Biochemist: The target is a SirB1 N-terminal domain-containing protein: MTREEAEAILIKAGEGPDEGFPLFEAALACAVHDDPSRDTKAAVDLARDAVERLRRRAESESPEEAVAETLAGDLRLTGDVITYDHPDNADVIAIAHRRRGLPVALGVFYLHAARAVGLELYGVDFPGHFLLRIETDEGPLALDPFSEGRVVLPSELSRRALRTGLMPDVAARLELLMAPISDRAVLIRLQNNIFARAQQAKDWPRAERSALRRALLNPKDHRPWLDVAAAREGQGALAGALQALSRAQILDGGAAIAARAARERVRLRLN

The starting design is a 68-residue minibinder: LTKKEKEELKEIAIKLLDIVDDDYFKARDDFYENAQGDPNAQKAFQKHHDDYIDVKYALYEILDALAA

The two are predicted to dock like this:
């Protein structure tokens, strides 16, 4: 798959609805877009194997056991506790070889398998740490893909929320904190993680690529174009930075004020 | 166990949760900041992480049993 073919997949996914969002195909296209030199076979095979194994386990195990035993047990997907910020932890191709990743990136494989077998599993934008929410006959459960898909008890969820600085009454409102997000939002959160790490490392080409992928996945959102502009400015691509700021202003939502200061800064450097 | 004894044990378990959380997150932050590239420190932190998870789940099982 070429970078151009990957972009076409992302554009199509961005134009489509949240219902039936092609999460794994789009996540694989994101990885190819970042580095098209790699073979996708291992990632495709892992995703297929996850579906086949989960289908069998779901016949005889509870949904939460089947998901954890398949993805973490059989397929050995786990959090990278030691090198948490490693760039490969956000890449589904690299994860297929390493079997280690960030919570949201591991979540892609969990969600893909669950969708294919008809389990009600959702991503959750939980404070400080991406989680999964699974619906069961006994009610919803939180699963932590970084910790081998373990159930996270309600009191532990509240304690995690408190550690992020939330007020106790807010940290206790778990139904709000555990509200499901769309598969599109899961993939966008993954691209945001890549952008933040790339920006911190001053890897401006990678920061730009991740921001561009967010723009393709959610084409009505002006905010990715502000990040594209910042990454282009960091690379000295000042004309391209101005073009990205103009695109943010066309999409609007308040971008005019945010773009004014950046546009003036870039114009001064052009002199 | 009496109602009073159950409440005292719950209080102890909650205090232990605070202690293990404090100890773990302090060690994690120090490891990431100062020792992430050291193979010996990597092994020590992995063991600390695994022990922390085991203790947390054991304490939550105790709290669940005391609520019954």
């Amino acid at each position: 798959m070429t970078r151009e073919e990957a972009e076409a997949i992302l554009i199509k996914a961005g134009e489509g609805p949240d219902e039936g969002f092609p999460l794994f195909e789009a996540a694989l296209a994101c990885a190819v877009h970042d580095d098209p030199s790699r073979d996708t076979k291992a990632a495709v095979d892992l995703a297929r194997d996850a579906v086949e194994r989960l289908r069998r386990r779901a016949e005889s195990e509870s949904p939460e056991e089947a998901v954890a035993e398949t993805l973490a047990g059989d397929l050995r997907l786990t959090g990278d506790v030691i090198t948490y910020d490693h760039p490969d932890n956000a890449d589904v191709i690299a994860i297929a070889h390493r079997r280690r990743g960030l919570p949201v990136a591991l979540g892609v494989f969990y969600l893909h398998a669950a969708r294919a077998v008809g389990l009600e599993l959702y991503g959750v934008d939980f404070p400080g740490h991406f989680l999964l929410r699974i619906e069961t006959d006994e009610g919803p459960l939180a699963l932590d893909p970084f910790s081998e898909g373990r159930v996270v008890l309600p009191s532990e969820l509240s304690r995690r929320a408190l550690r992020t600085g939330l007020m106790p009454d807010v940290a206790a409102r778990l139904e709000l904190l555990m509200a499901p997000i769309s598969d599109r939002a899961v993939l966008i959160r993954l691209q945001n993680n890549i952008f933040a790490r790339a920006q911190q490392a001053k890897d401006w080409p990678r920061a730009e690529r991740s921001a561009l992928r967010r723009a393709l996945l959610n084409p009505k959102d002006h905010r990715p174009w502000l990040d594209v502009a910042a990454a282009r400015e960091g690379q000295g691509a000042l004309a391209g930075a101005l073009q990205a700021l103009s695109r943010a202003q066309i999409l609007d939502g308040g971008a005019a004020i945010a773009a004014r200061a950046a546009r003036e800064r870039v114009r001064l450097r052009l002199n | 166990l009496t109602k009073k004894e159950k409440e005292e044990l719950k209080e102890i378990a909650i205090k232990l949760l605070d202690i293990v959380d404090d100890d773990y997150f302090k060690a994690r932050d120090d490891f990431y900041e100062n020792a992430q590239g050291d193979p010996n420190a990597q092994k020590a932190f992995q063991k600390h992480h695994d022990d922390y998870i085991d203790v947390k789940y054991a304490l939550y099982e105790i709290l669940d049993a005391l609520a019954a």

Where does it sit?

Structural biologist: Its two helices cover target loops bearing Val81, Ile82, Tyr84, Arg150 and Leu153, and a helix bearing Ser155, Glu156, Arg159 and Arg163. Residues we number above 68 are the target's, the rest the binder's. All structures and outcomes come from computed predictions, not measurements.

Biochemist: The first candidate changes Gln42 to Gly, Gln46 to Lys and Ile53 to Leu. Gln42 rests on Ile82, Gln46 grazes Val81 and Ile82, and Ile53 meets Arg150. Does binding improve?

Structural biologist: No, predicted binding is on a par. Lys46 settles against Val81 and Ile82, perhaps offsetting thinner contacts at 42 and 53. The start remains our template, the best design so far.

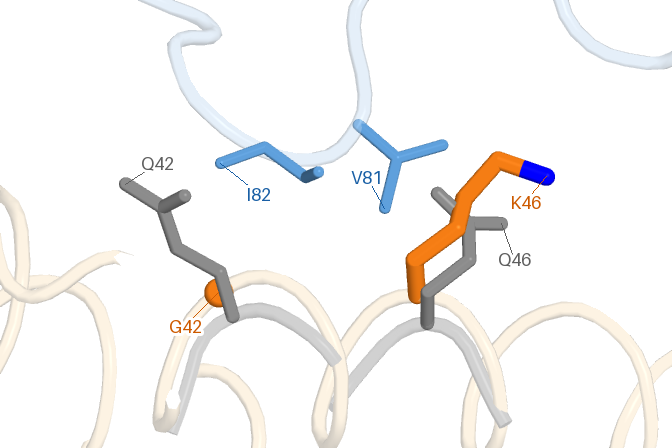
Gln46 to Lys and Gln42 to Gly by Val81 and Ile82, with old side chains gray, new ones orange and target residues blue. Dashes in these pictures mark polar contacts in a single prediction; only those that persist from model to model count as bonds in the text.

Biochemist: Ile14 has no steady contact. Would Ile14 to Glu loosen the hold?

Structural biologist: No, the modelled hold tightens, making this the template. Glu14 only brushes Arg159, but its negative charge probably suits that arginine-rich helix.

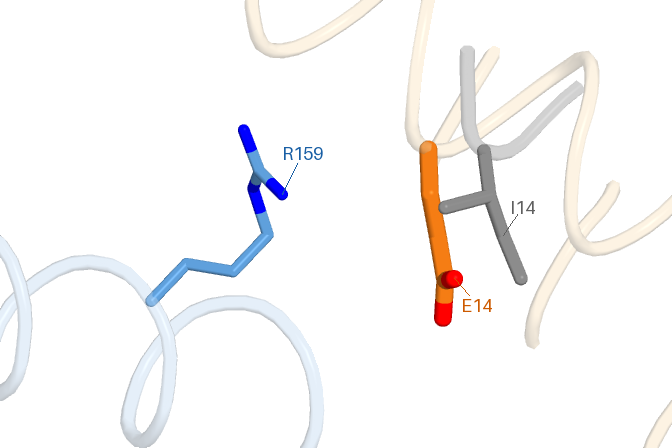
Ile14 to Glu near Arg159.

Biochemist: Do Asp29 to Lys, Ala35 to Gly and Ile53 to Met, all at positions now without steady contacts, give better affinity?

Structural biologist: Yes, better predicted affinity, and all three are kept. Met53 skims Ser147, which hardly explains the gain.

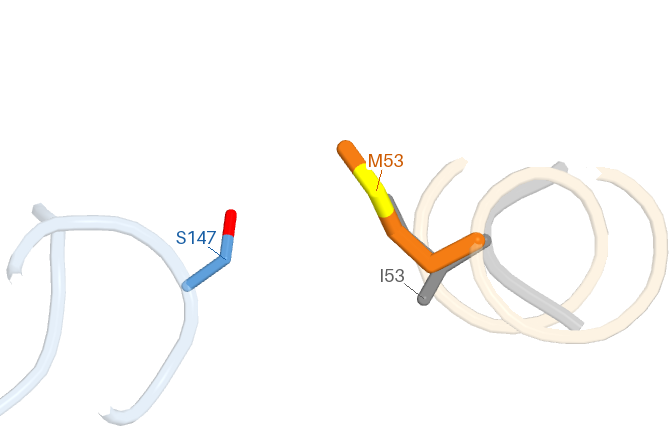
Ile53 to Met near Ser147.

Biochemist: Take Glu14 to Lys, Asp18 to Glu and Lys56 to Tyr. Glu14 brushes Arg159, Asp18 salt-bridges it, and Lys56 pairs with Glu156. Is affinity gained or lost?

Structural biologist: Much is lost in the prediction, and no reliable pose emerges. Lys14 may repel Arg159, though no mutation is isolated.

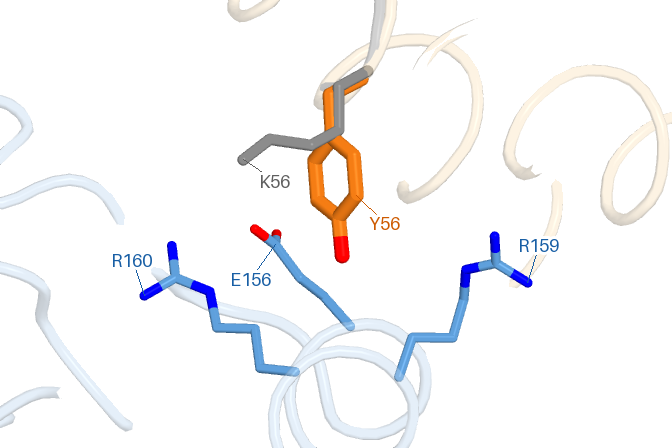
Lys56 to Tyr, overlaid on the earlier pose, with Glu156, Arg159 and Arg160.

Biochemist: Tighter or looser after Asp18 to Trp alone, replacing that bridge to Arg159?

Structural biologist: Looser, as computed. Trp18 lies against Arg159 and Leu162, but added bulk apparently cannot replace the charge pair.

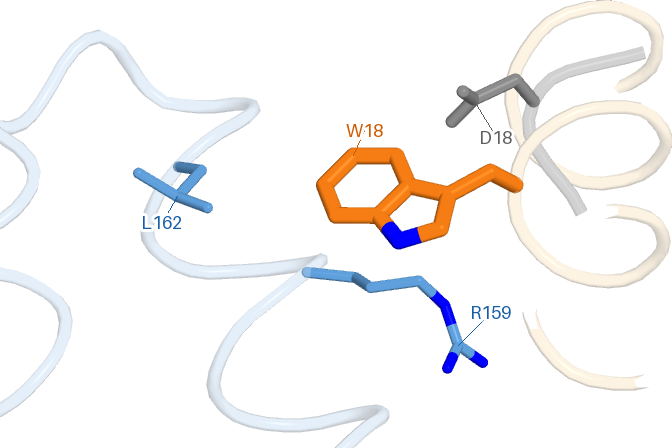
Asp18 to Trp by Arg159 and Leu162.

Biochemist: Pro39 has no lasting partner. Does Pro39 to Glu improve binding?

Structural biologist: No, predicted binding is comparable. Glu39 finds no partner either, and the template stands.

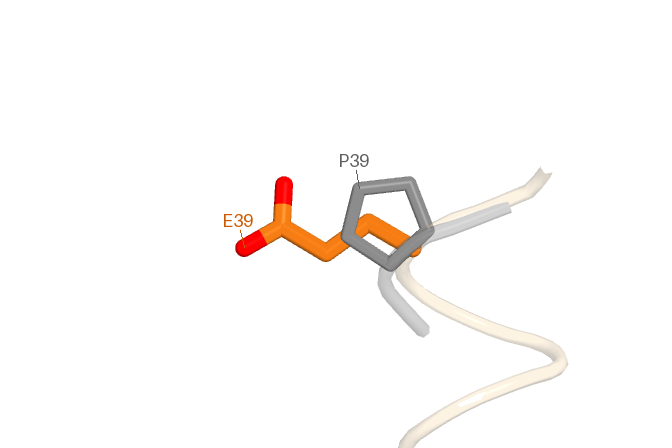
Pro39 to Glu, with no target residue nearby.

Biochemist: Would Glu14 to Gln, Asp21 to Asn and Asp64 to Asn loosen the hold? Glu14 borders Arg159, Asp21 salt-bridges it, and Asp64 touches Leu153.

Structural biologist: Yes, the expected hold loosens greatly, leaving the placement uncertain. These amides keep roughly the acids' shapes, suggesting that charge matters.

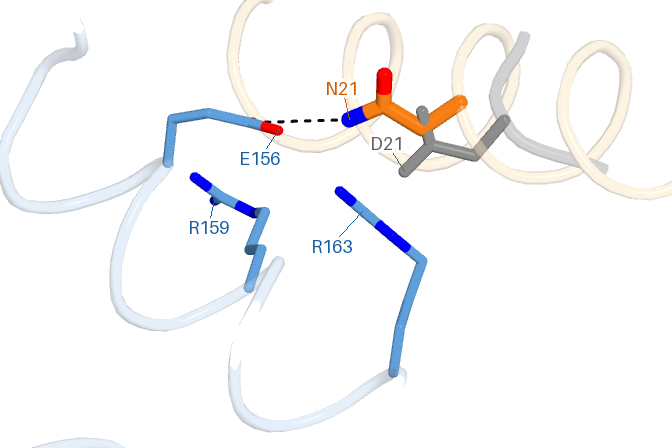
Asp21 to Asn with Glu156, Arg159 and Arg163.

Biochemist: Next come Asp23 to Glu, Tyr32 to Arg, Asp54 to Glu and Lys56 to Ser. Neither aspartate makes steady contact. Tyr32 meets Tyr84 and hydrogen-bonds to Val81's backbone, while Lys56 bridges to Glu156 near Arg160. Better affinity?

Structural biologist: Yes, better computed affinity, and all four enter the template. Arg32 retains the Tyr84 contact, Tyr57 and Glu61 reach Leu153, and Leu63 reaches Ser155. Ser56 gives up the bridge, but relief from repulsion by Arg160 may compensate.

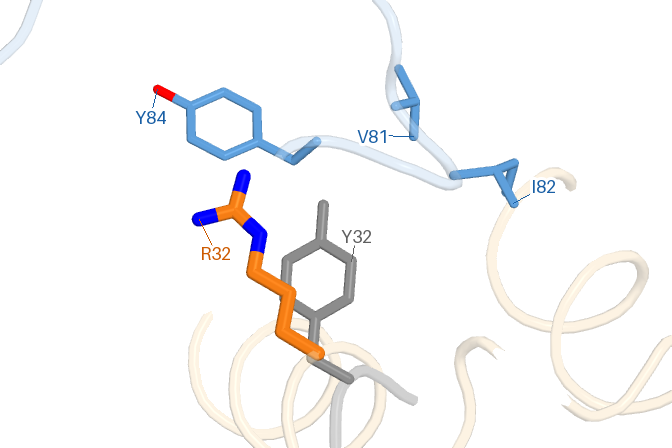
Tyr32 to Arg with Val81, Ile82 and Tyr84.

Biochemist: Consider Phe25 to Ala, Arg32 to Leu, Met53 to Arg and Asp64 to Leu. Phe25 leans on Arg163 and Arg32 on Tyr84, Met53 skims Ser147 and Arg150, and Asp64 hydrogen-bonds to Ser155. Gain or loss?

Structural biologist: A large predicted loss, with a shifted pose. Arg53 pairs with Glu148, but Leu64 disengages and Asp21 loses its bridge to Arg163, plausibly a poor trade.

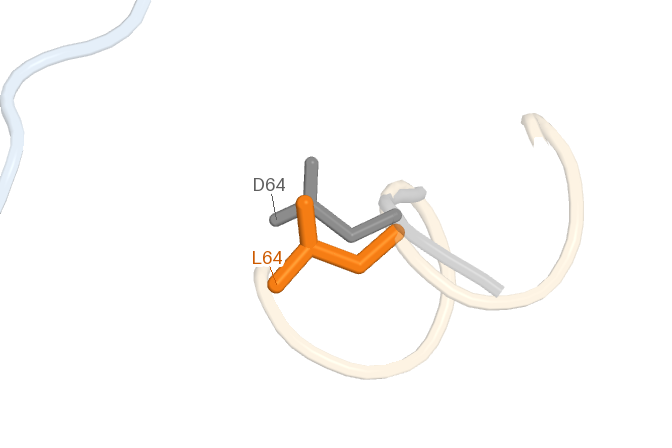
Asp64 to Leu, with the old binder overlaid on the new pose and no target residue nearby.

Biochemist: Tighter or looser after Phe25 to Gln, Phe31 to Ser, Gln46 to Tyr and Asp64 to Ala? Phe25 contacts Arg163, Phe31 and Gln46 flank Ile82, and Asp64 holds Ser155.

Structural biologist: Far looser by prediction, with no dependable pose. Removing two aromatic rings and the Ser155 bonds could weaken several patches at once.

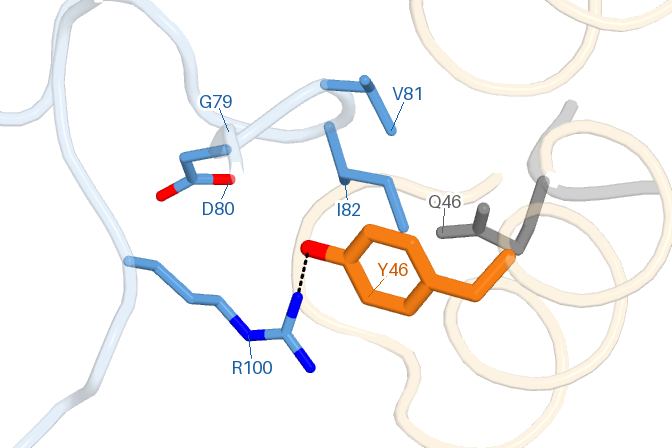
Gln46 to Tyr near Asp80, Val81 and Ile82.

Biochemist: Does binding improve with Phe25 to Val, Gln42 to Ala, Gln46 to Glu and Tyr60 to His? Phe25 meets Arg163, both glutamines touch Ile82, and Tyr60 spans Ser155, Glu156 and Arg159.

Structural biologist: No, modelled binding declines. His60 adds hydrogen bonds to Ser155 and Glu156, but Val25 and Glu46 scarcely reach their partners, which may outweigh them.

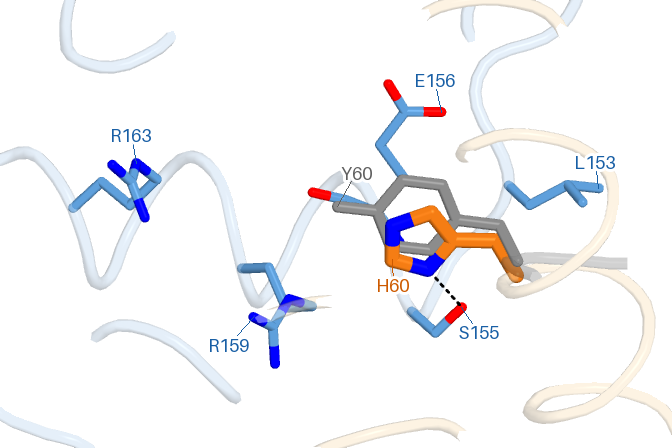
Tyr60 to His with Leu153, Ser155, Glu156 and Arg159.

Biochemist: Would Asp21 to Asn, Phe25 to Arg and Tyr60 to Trp loosen the hold? All three contact the target helix, Asp21 bridging Arg159 and Arg163.

Structural biologist: Yes, it is predicted to loosen sharply, with no trustworthy pose. Removing an acid and adding a base beside arginines is probably unfavorable.

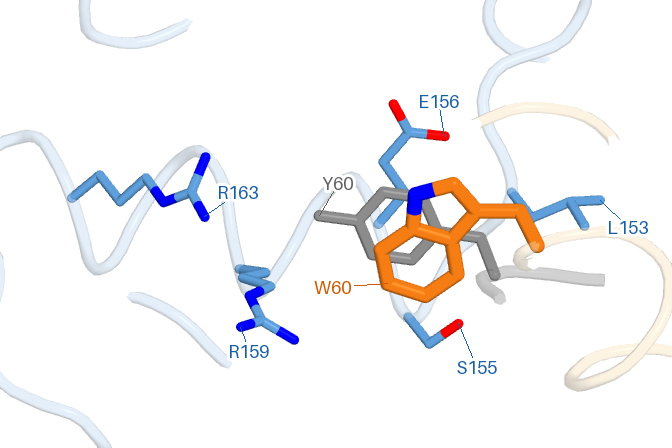
Tyr60 to Trp with Ser155, Glu156 and Arg159.

Biochemist: Do Glu14 to Asp, Phe25 to Tyr and Phe45 to Asp raise affinity? The originals graze Arg159, meet Arg163 and cover Val81, respectively.

Structural biologist: No, computed affinity is much poorer. Asp14 and Tyr25 keep their partners, but Asp45 leaves Val81, so I suspect the charge replacing a hydrophobic contact.

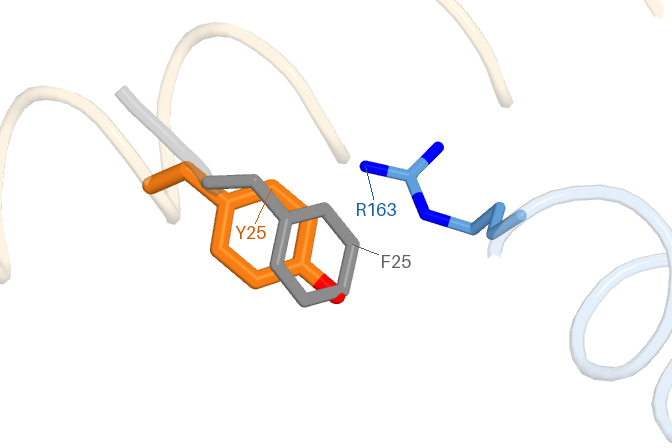
Phe25 to Tyr beside Arg163.

Biochemist: Does Leu17 to Met with Tyr57 to Gly and Leu63 to Ser gain or lose affinity? Leu17 lies on Arg159, Tyr57 on Arg150 and Leu153, and Leu63 on Ser155.

Structural biologist: It loses heavily in the model. Met17 keeps its contact, but Gly57 and Ser63 lose theirs. Glycine may also destabilize the helix.

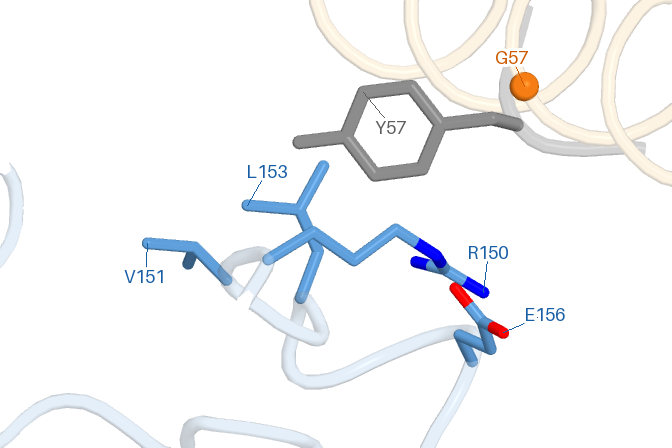
Tyr57 to Gly by Arg150, Val151 and Leu153.

Biochemist: Tighter or looser after Asp21 to Leu, Phe25 to Leu, Tyr60 to Asn and Leu63 to Phe? These line the target helix from Arg163 to Ser155.

Structural biologist: Much looser, as predicted. Leu21 touches the arginines without pairing charges, and Asn60 retreats to Leu153. New bridges from Asp18 and Asp22 to Arg163 seem insufficient compensation.

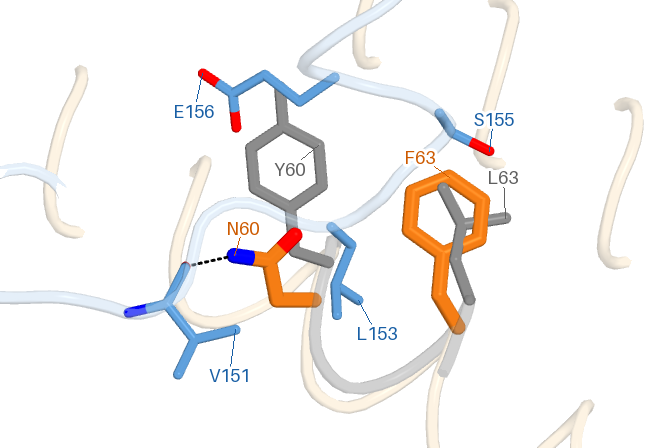
Tyr60 to Asn and Leu63 to Phe by Leu153, Ser155 and Glu156, with the old binder overlaid on the new pose.

Biochemist: Would Asp21 to Leu, Phe25 to Val, Arg32 to Tyr and Glu61 to Ala weaken the hold? The first two engage Arg163, the others Tyr84 and Leu153.

Structural biologist: Yes, the computed hold weakens severely, and the pose is unresolved. Earlier templates carry Tyr32, so the other mutations look likelier causes.

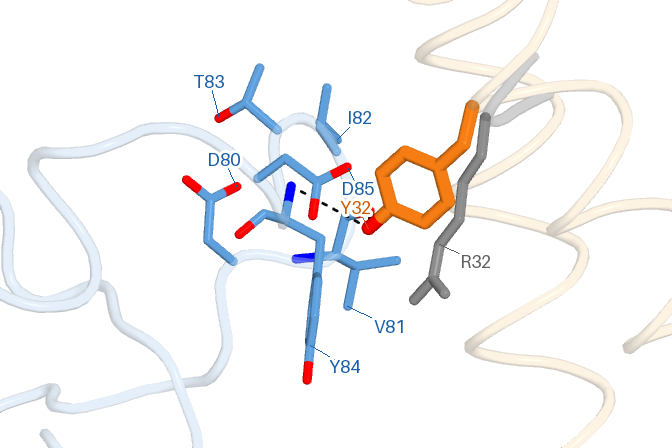
Arg32 to Tyr near Val81, Ile82 and Tyr84.

Biochemist: Is affinity better with Arg32 to Tyr, His49 to Trp and Asp64 to Val? Their present partners include Tyr84, Val81 and Ser155, respectively.

Structural biologist: No, expected affinity is far poorer, without a convincing pose. Valine cannot replace Asp64's hydrogen bonds, and tryptophan might crowd Val81.

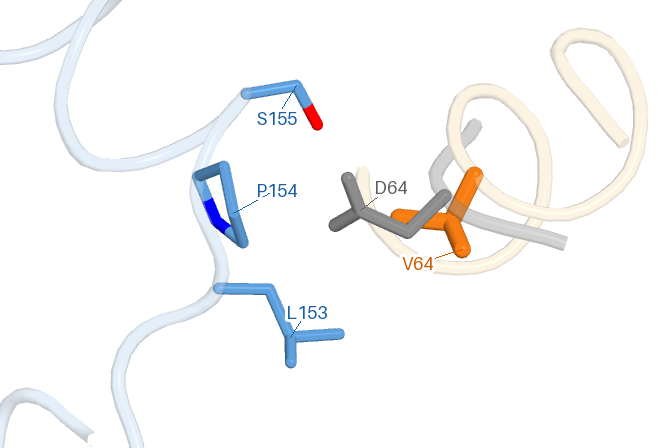
Asp64 to Val by Leu153, Pro154 and Ser155.

Biochemist: Met53 lightly touches Ser147 and Arg150. Does Met53 to Glu gain or lose affinity?

Structural biologist: Neither; predicted affinity is about conserved, and the template stays. Glu53 salt-bridges Arg150, perhaps only repaying the cost of shedding water.

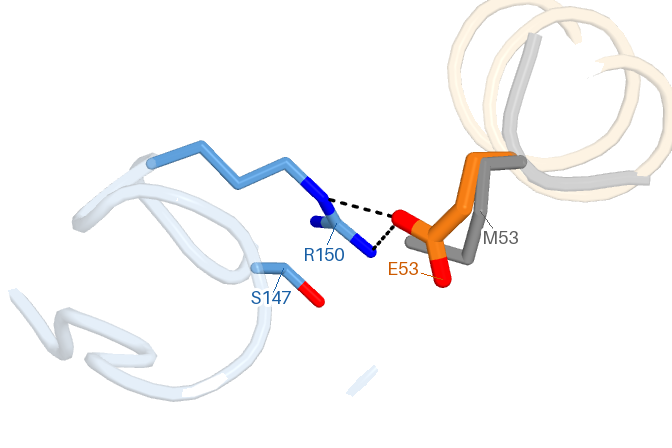
Met53 to Glu with Ser147 and Arg150.

Biochemist: Which candidate is best overall?

Structural biologist: The one carrying Glu14, Glu23, Lys29, Arg32, Gly35, Met53, Glu54 and Ser56, predicted to bind far better than the start, with a confidently modelled interface: LTKKEKEELKEIAEKLLDIVDDEYFKARKDFRENGQGDPNAQKAFQKHHDDYMEVSYALYEILDALAA

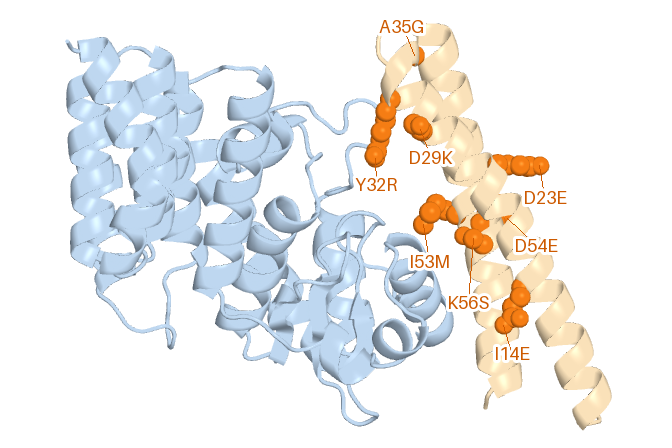
The final complex, with the target pale blue, the binder pale orange and side chains differing from the start as orange spheres.

Biochemist: So what does this target want?

Structural biologist: The predictions favor acids at binder positions 14, 18 and 21, facing the Arg159 and Arg163 patch, with Leu17 and Phe25 against those arginines. They favor rings at 31, 45 and 49 over Val81 and Ile82, tyrosines at 57 and 60 along the stretch from Arg150 to Arg159, and Asp64 hydrogen-bonding to Ser155. Most of this is inferred from grouped mutations; among these positions, only 14 and 18 change alone. The predictions argue against neutralizing those acids, shrinking the aromatic contacts, or assuming that an extra salt bridge or hydrogen bond must help.